The surface this nanobody covered was the edge of a β-sheet and the helix lying beside it, on a ribosomal subunit interface protein from Gammaproteobacteria. Every structure and every change in binding described here came from computational prediction, with nothing measured.

The target sequence: MHIEIQSRDQPLDTALRAHIERRLGFALGRFSNRINRVEVTLSNLNGPRGGVDQHCQIRVAAGRLPTLVVEETAAELGAAIDRAVDRCGRNLARQVSRERNFSRDAWPVGDASSI

The starting nanobody, numbered sequentially along its chain: QVQLVESGGGLVQAGGSLRLSCAVSGRIDNPSNFGWFRQAPGKEREFVATIRYSDDSTLYADSVKGRFTISRDTAKNMVFLQMNSLKIEDTALYYCAVLVYLDDDSSSSRVSLVYWGQGTQVTVSS

Structure prediction before any mutation:
Amino acid sequence: MHIEIQSRDQPLDTALRAHIERRLGFALGRFSNRINRVEVTLSNLNGPRGGVDQHCQIRVAAGRLPTLVVEETAAELGAAIDRAVDRCGRNLARQVSRERNFSRDAWPVGDASSI
Amino acid sequence: QVQLVESGGGLVQAGGSLRLSCAVSGRIDNPSNFGWFRQAPGKEREFVATIRYSDDSTLYADSVKGRFTISRDTAKNMVFLQMNSLKIEDTALYYCAVLVYLDDDSSSSRVSLVYWGQGTQVTVSS
């Protein structure tokens, strides 16, 4: 599983990188044979009231599945990261399950070329 | 399941034109944008153009502004990329894509999917 982490508005220190990689390993590790690339982008956003919110975007490319994109915004960067990672794991599991069901249900009566 | 099939690629001389087509099949729930991306050998896939589903507003990469036009035919479920004044650096595998939202858009959270086509080759020669 190839992981790329980019931080746009603040330095990405070694401890934060290790935390993100560990959390992704826990959430996505059971799908690691399906995952081509995981891209994480961290940035700051101005909130509606002028505060600075932390933004985490995670993109998951997994075989022939559509690319999954999760975005989370929170006051603290760790919270945005942790929520984004958790949602990636849940939504990737859903996409894997949906792929299997379509394959079986789409051809109950014969030719695989039927719609 | 959404499927995207690109066509219209080929070999063209610099300064020439091509029109790419993308046939979109399957049910699309909550589409946001259709788009074109391209990937040259040894390079990362890059954004080319997008058209918003709701109002047909468009956005282009700086490298193609004024030369490329994205459009769609809603009745036929098709998306097009008109490429004029082609340059050698436009040579790439061109992908159609659709962005689909899965969850309600909230102020703090969003989940979406990007469906990709298989790509169509555009080769520009001098």
């Amino acid at each position: 599983m190839h992981i790329e982490i980019q931080s746009r508005d603040q330095p990405l220190d070694t401890a934060l990188r290790a935390h993100i990689e560990r959390r992704l390993g826990f959430a996505l590790g059971r799908f690691s044979n399906r995952i081509n690339r995981v891209e994480v982008t961290l940035s700051n956003l101005n909130g509606p009231r002028g505060g600075v919110d932390q933004h985490c975007q995670i993109r998951v490319a997994a075989g022939r599945l559509p690319t999954l994109v999760v975005e989370e915004t929170a006051a603290e960067l760790g919270a945005a990261i942790d929520r984004a990672v958790d949602r990636c794991g849940r939504n990737l599991a859903r996409q894997v399950s949906r792929e299997r069901n379509f394959s079986r249900d789409a051809w109950p009566v014969g030719d695989a070329s039927s719609i | 399941q959404v499927q995207l099939v690109e066509s219209g690629g080929g070999l063209v001389q610099a300064g020439g034109s091509l029109r790419l087509s993308c046939a979109v099949s399957g049910r699309i729930d909550n589409p946001s944008n259709f788009g074109w991306f391209r990937q040259a050998p040894g390079k990362e896939r890059e954004f080319v153009a997008t058209i918003r589903y709701s109002d047909d507003s468009t956005l282009y990469a700086d490298s193609v502004k004024g030369r490329f036009t994205i459009s769609r035919d809603t009745a036929k479920n098709m998306v097009f990329l008109q490429m004029n004044s082609l340059k050698i650096e436009d040579t790439a595998l061109y992908y159609c894509a659709v962005l689909v939202y899965l969850d309600d858009d909230s102020s703090s959270s969003r989940v979406s999917l990007v469906y990709w086509g298989q790509g169509t080759q555009v080769t520009v020669s001098s």

The nanobody's CDR3 lay along the sheet like an extra strand. Its S108, R110, S112 and V114 made backbone hydrogen bonds with the target's T73, E71, V69 and T67, respectively. Between them, binder S109 hydrogen-bonded to target E72 and R87, while V111 and L113 rested where strand meets helix. Binder D103 formed a salt bridge with target R87.

## Round 1: S108A, S112N and L113I

The CDR3 edits S108A, S112N and L113I were together predicted to impair binding severely. Binder S108 and S112 had paired with the target strand, and L113 had nestled against target P66, L68 and Q95. The variant could not be placed reliably. Asparagine is a poor strand former and isoleucine branches closer to the backbone than leucine, so either might have disturbed the fit, but no single edit could be blamed.

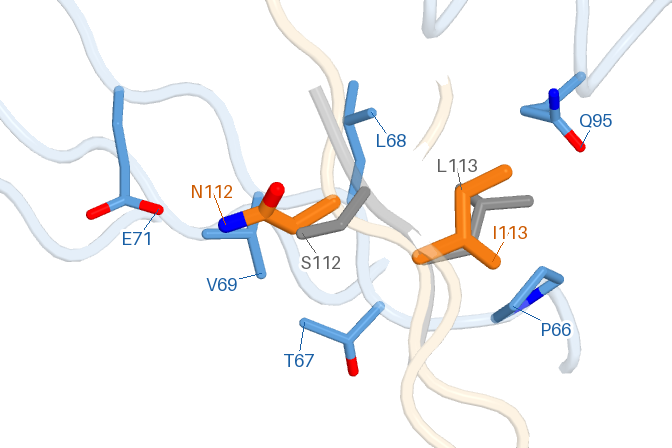
L113I and S112N near target P66, L68, V69 and E71, with the variant laid onto the earlier pose; old side chains are gray, new ones orange and target residues blue. In every panel, a dashed line is a polar contact in that particular model; a bond that most other predictions lack is treated as absent in the text.

## Round 2: S112Y

With S112Y alone, predicted binding was stronger. Serine had offered only its backbone hydrogen bond to target V69. Tyrosine kept that bond, laid its ring against target V69, E71 and P108, and hydrogen-bonded to E71. A large aromatic with a polar tip probably suited this mixed hydrophobic and acidic patch.

The pose also shifted. Binder L99, Y101 and R110 picked up contacts with W107, R104 and P108 in the target's C-terminal stretch, while framework W116 lost its hydrogen bond to target T67. This variant became the working design.

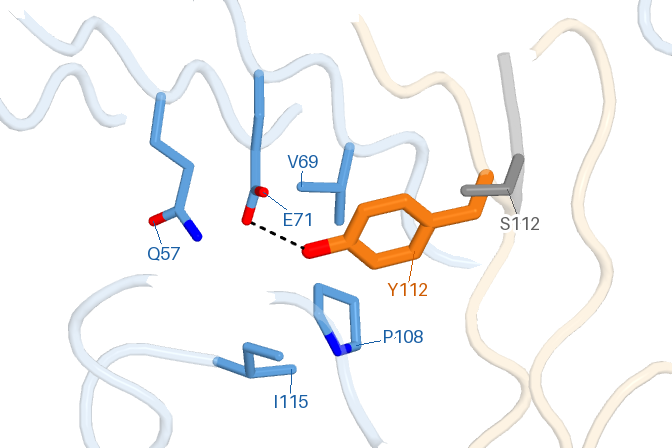
S112Y beside target V69, E71 and P108, with the old binder laid onto the new pose.

## Round 3: T50D, D103S and Y112K

Combining T50D in CDR2 with D103S and Y112K in CDR3 gave a far poorer predicted binder. The edits removed the acid that paired with target R87, took away the ring covering target V69, and put a charge where T50 had grazed target A106 and W107. Any of these could have been costly, and no dependable pose emerged to tell them apart.

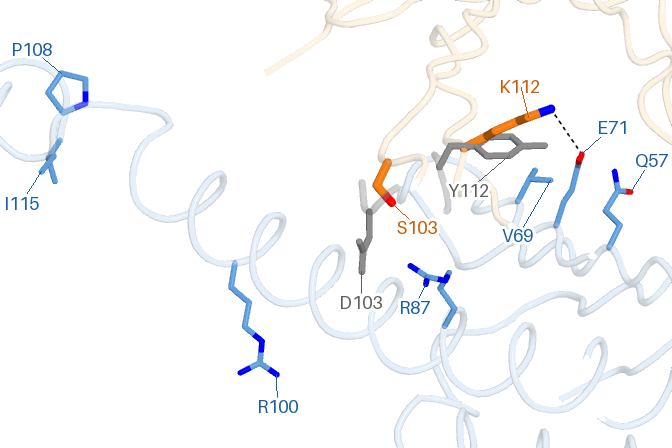
Y112K and D103S, with target V69, E71, R87 and P108.

## Round 4: V111T

V111T left predicted binding essentially unchanged. Threonine has nearly the shape of valine and sat against the same target residues, V70 and N91, suggesting that this spot tolerated a hydroxyl. Elsewhere, binder Y101 lost contact with target R104, and S109 lost its hydrogen bond to target R87. The working design kept valine.

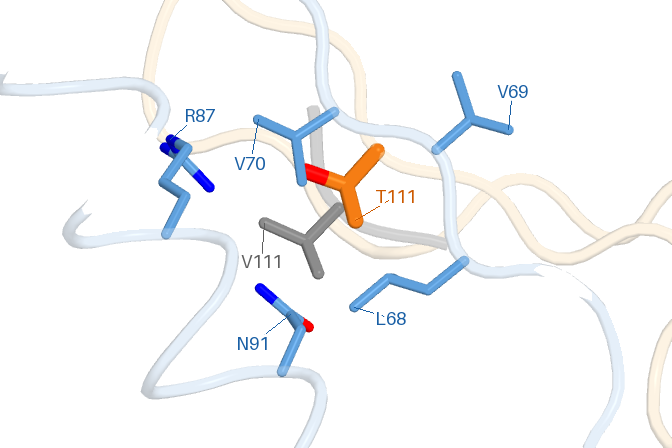
V111T among target V70, R87 and N91.

## Round 5: D103P, R110K and Y112S

The CDR3 trio D103P, R110K and Y112S was predicted to weaken binding. Proline gave up the salt bridge to target R87. Lysine kept the backbone bond to target E71 and leaned on that residue, but lost arginine's contacts with target P108 and V109. Serine retained only the backbone bond to target V69, although binder W116 regained its bond to target T67. Since the reversal at 112 undid round 2, it probably explained some of the decline.

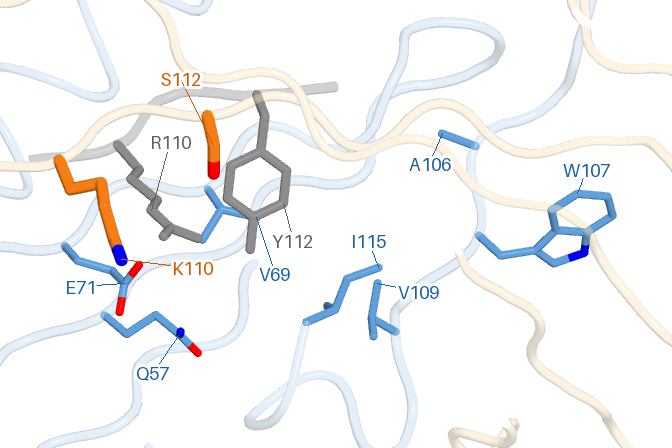
R110K and Y112S near target V69, E71 and V109.

## Round 6: D29H, L102P and S109H

Predicted binding was weaker with D29H in CDR1 plus L102P and S109H in CDR3. The nanobody adopted a different pose, in which H29 just brushed target W107. Proline lost the faint contacts of L102 with target L68, N91 and R100, and H109 replaced neither of serine's hydrogen bonds to target E72 and R87. Both those lost bonds and a proline-constrained loop were plausible causes.

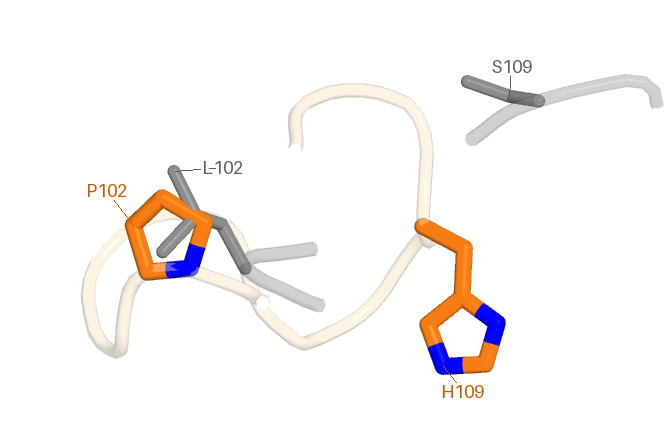
S109H and L102P, with the old binder laid onto the new pose and no target residue close enough to draw.

## Round 7: S109L

On its own, S109L was expected to hurt binding. Leucine still touched target E72 and R87, but could not hydrogen-bond to them as serine had. A greasy side chain was probably a poor match for these charged neighbours. Together with the histidine in round 6, this suggested a preference for something small and polar.

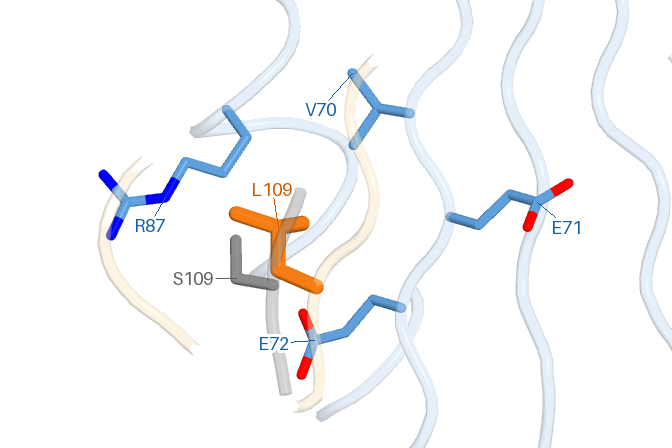
S109L beside target E72 and R87.

## Round 8: S32L

The CDR1 edit S32L produced a much poorer predicted binder. Serine had only skimmed target F102, and leucine found no lasting partner. The pose moved: binder D104 gained a salt bridge to target R87 and S108 a hydrogen bond to target R83, while Y101, R110 and W116 lost their hold on target R104, P108 and I115. The local contacts did not explain so large an effect, which may have come through a change in loop shape.

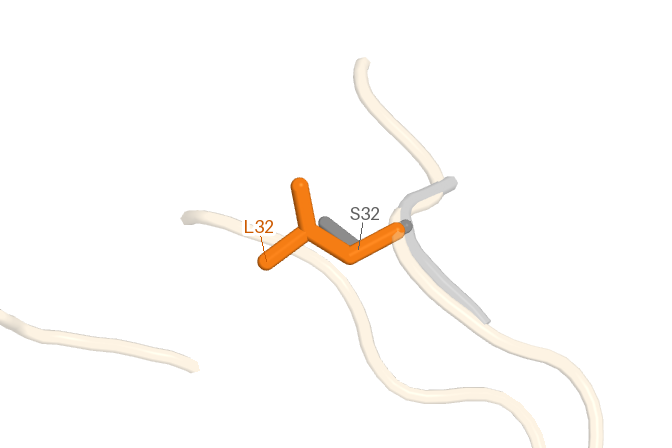
S32L, with the old binder laid onto the new pose and no target residue near enough to draw.

## Round 9: S106R

S106R made no appreciable difference to predicted binding. Neither side chain at this CDR3 position held a consistent contact with the target, which probably explained why a large, charged replacement mattered so little. The edit was not kept.

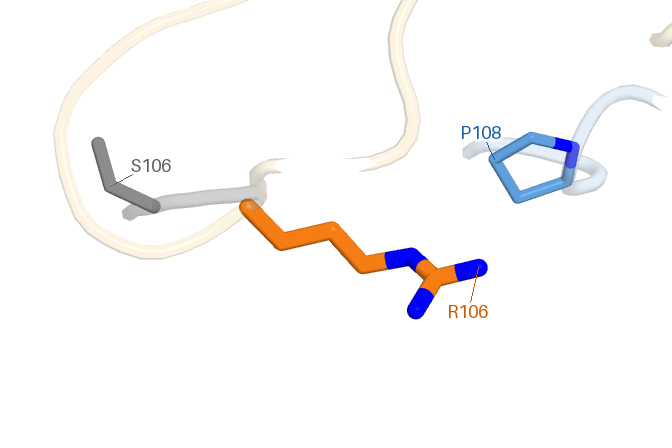
S106R and target P108, with the old binder laid onto the new pose.

## Round 10: L102D

L102D was predicted to weaken binding sharply. Leucine had lain lightly against target L68, N91 and R100. Aspartate instead formed a salt bridge with target R94 and touched target R104, while the pose shifted and binder R110 lost target P108. The new ion pair was not enough, perhaps because leucine had helped shape CDR3, a role that the proline in round 6 may also have filled poorly.

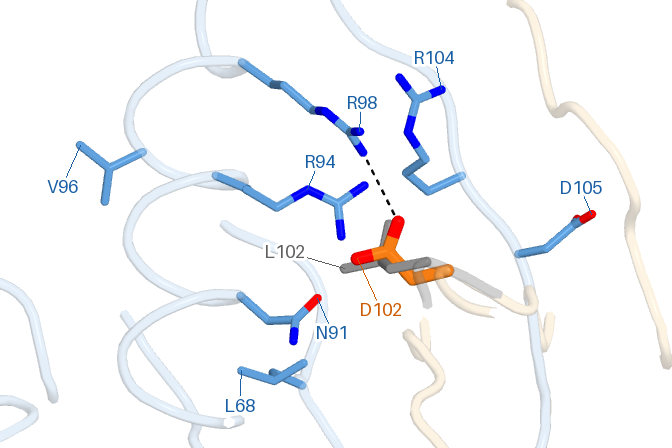
L102D with target L68, N91, R94 and R104.

## Round 11: S32A, G35A and Y115R

Predicted binding fell steeply with S32A and G35A in CDR1 and Y115R in CDR3. The alanines lost the slight contacts their predecessors had made with target F102 and W107, while arginine still rested on target P66, as tyrosine had. In the shifted pose, framework E44 gained a hydrogen bond to target Q6, but binder F37 and L99 left target W107, and R110 left target P108. As in round 8, changing S32 coincided with a looser grip on the target's C-terminal stretch, though here the other edits could have been responsible.

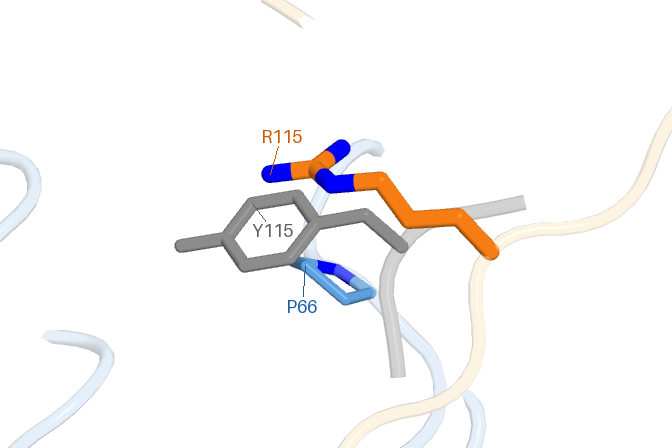
Y115R beside target P66.

## Round 12: R110I

The single edit R110I was predicted to impair binding drastically. Arginine had paired through its backbone with target E71 and reached target P108 and V109. With isoleucine, no convincing placement was found. Isoleucine can make the same backbone bond, so the side chain probably mattered: a long, flexible, positive one may suit the neighbourhood of E71 better than a short, branched hydrocarbon.

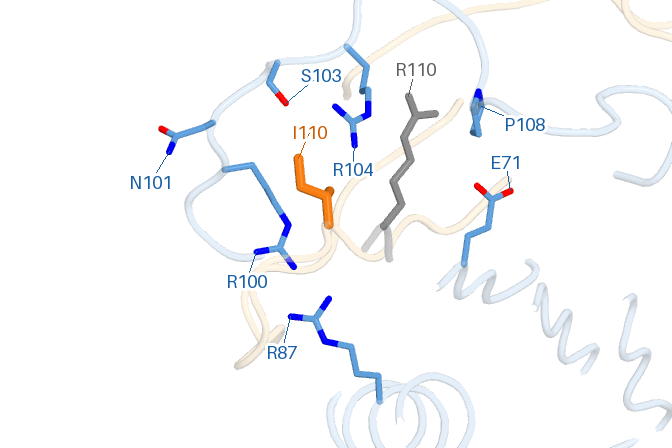
R110I near target E71 and P108, with the variant laid onto the earlier pose.

## Round 13: L99M, L113V and Y115R

L99M, L113V and Y115R, all in CDR3, made a far poorer predicted binder. L99 had contacted target W107 and P108, L113 had filled the space by target P66, L68 and Q95, and Y115 had covered P66. The variant's position was too uncertain to assign new contacts. As in round 1, a β-branched residue at 113 accompanied the loss of a clear pose, but that edit was not isolated in either round.

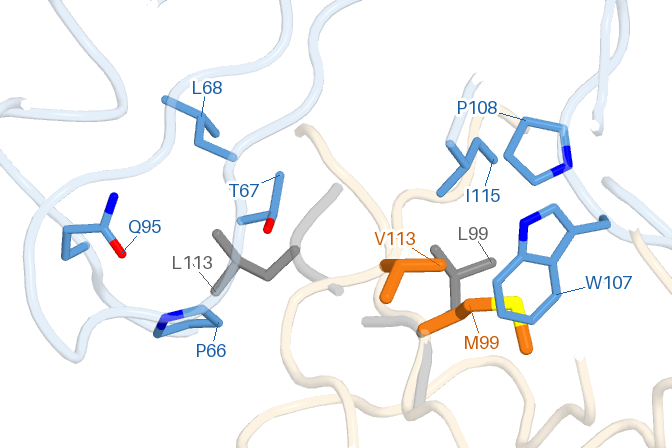
L113V and L99M near target P66, L68, Q95, W107 and P108, with the variant laid onto the earlier pose.

## Round 14: L99F, R110K and V111T

L99F, R110K and V111T, all in CDR3, were together predicted to strengthen binding. Phenylalanine kept leucine's contact with target P108 and traded W107 for I115. Lysine preserved the backbone bond to target E71 and the positive charge, though not the contacts with P108 and V109. Threonine again sat against target V70 and N91.

Elsewhere, binder D104 gained a salt bridge with target R87, while S109 lost its bond to R87 and F37 left target W107. V111T had been neutral alone, so the gain probably involved the other edits or the combination. All three entered the working design.

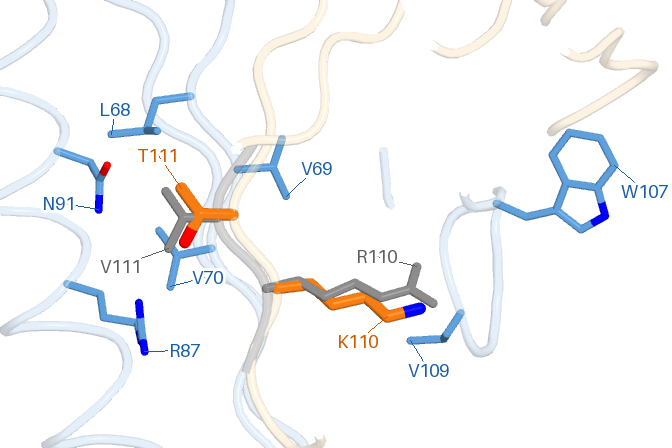
R110K and V111T with target V69, V70, R87 and N91.

## Round 15: D105S

D105S in CDR3 was predicted to improve binding. Aspartate had only glanced off target R87 and R104, and serine kept just the light touch on R87. These contacts did not explain the gain. Removing a charge from the acidic run at binder positions 103 to 105 may have eased repulsion within the loop. The edit was kept.

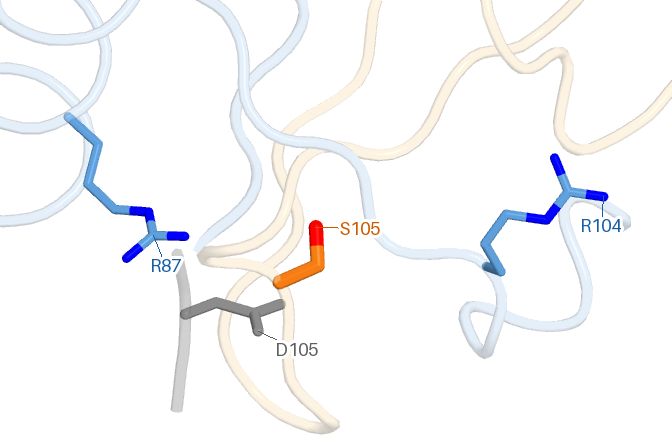
D105S near target R87 and R104.

## What this target wants

The best design carried L99F, D105S, R110K, V111T and S112Y. It was a far better predicted binder than the start, with a confidently modelled interface.

Its sequence: QVQLVESGGGLVQAGGSLRLSCAVSGRIDNPSNFGWFRQAPGKEREFVATIRYSDDSTLYADSVKGRFTISRDTAKNMVFLQMNSLKIEDTALYYCAVFVYLDDSSSSSKTYLVYWGQGTQVTVSS

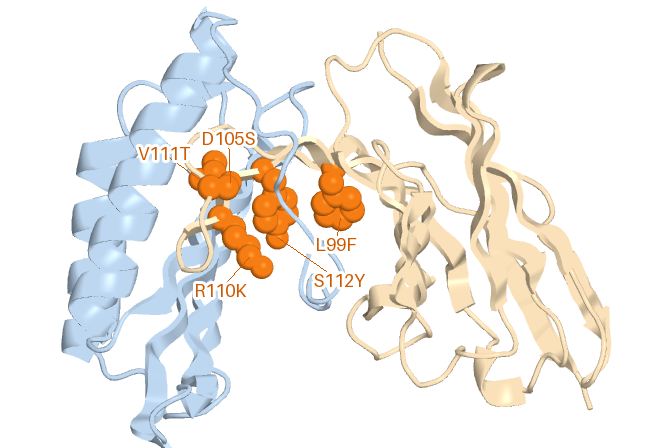
The whole final complex, with the target pale blue, the binder pale orange and the side chains that differ from the start as orange spheres.

The predictions favored a CDR3 that extended the target's sheet, with binder positions 108, 110, 112 and 114 bonded to the backbone of T73, E71, V69 and T67. Along that strand, they favored small, polar serine at 109 beside target E72, arginine or lysine at 110, and valine or threonine at 111 against target V70 and N91. Tyrosine at 112, covering target V69 and bonding to E71, was the clearest gain from a side-chain contact. Binder L113 and Y115 stayed against target P66, although they were never changed in isolation.

On the helix, the predictions favored an acidic partner for target R87. In the final design this was binder D104, which also hydrogen-bonded to target N91, while T111 bonded to R87 and serine was preferred at 105. Framework E44 added a salt bridge to target R8.

The edits to avoid were hydrophobic replacements at binder positions 109 and 110, aspartate at 102 and leucine at 32. Those last two positions hardly met the target, yet changing them shifted the pose and greatly weakened predicted binding.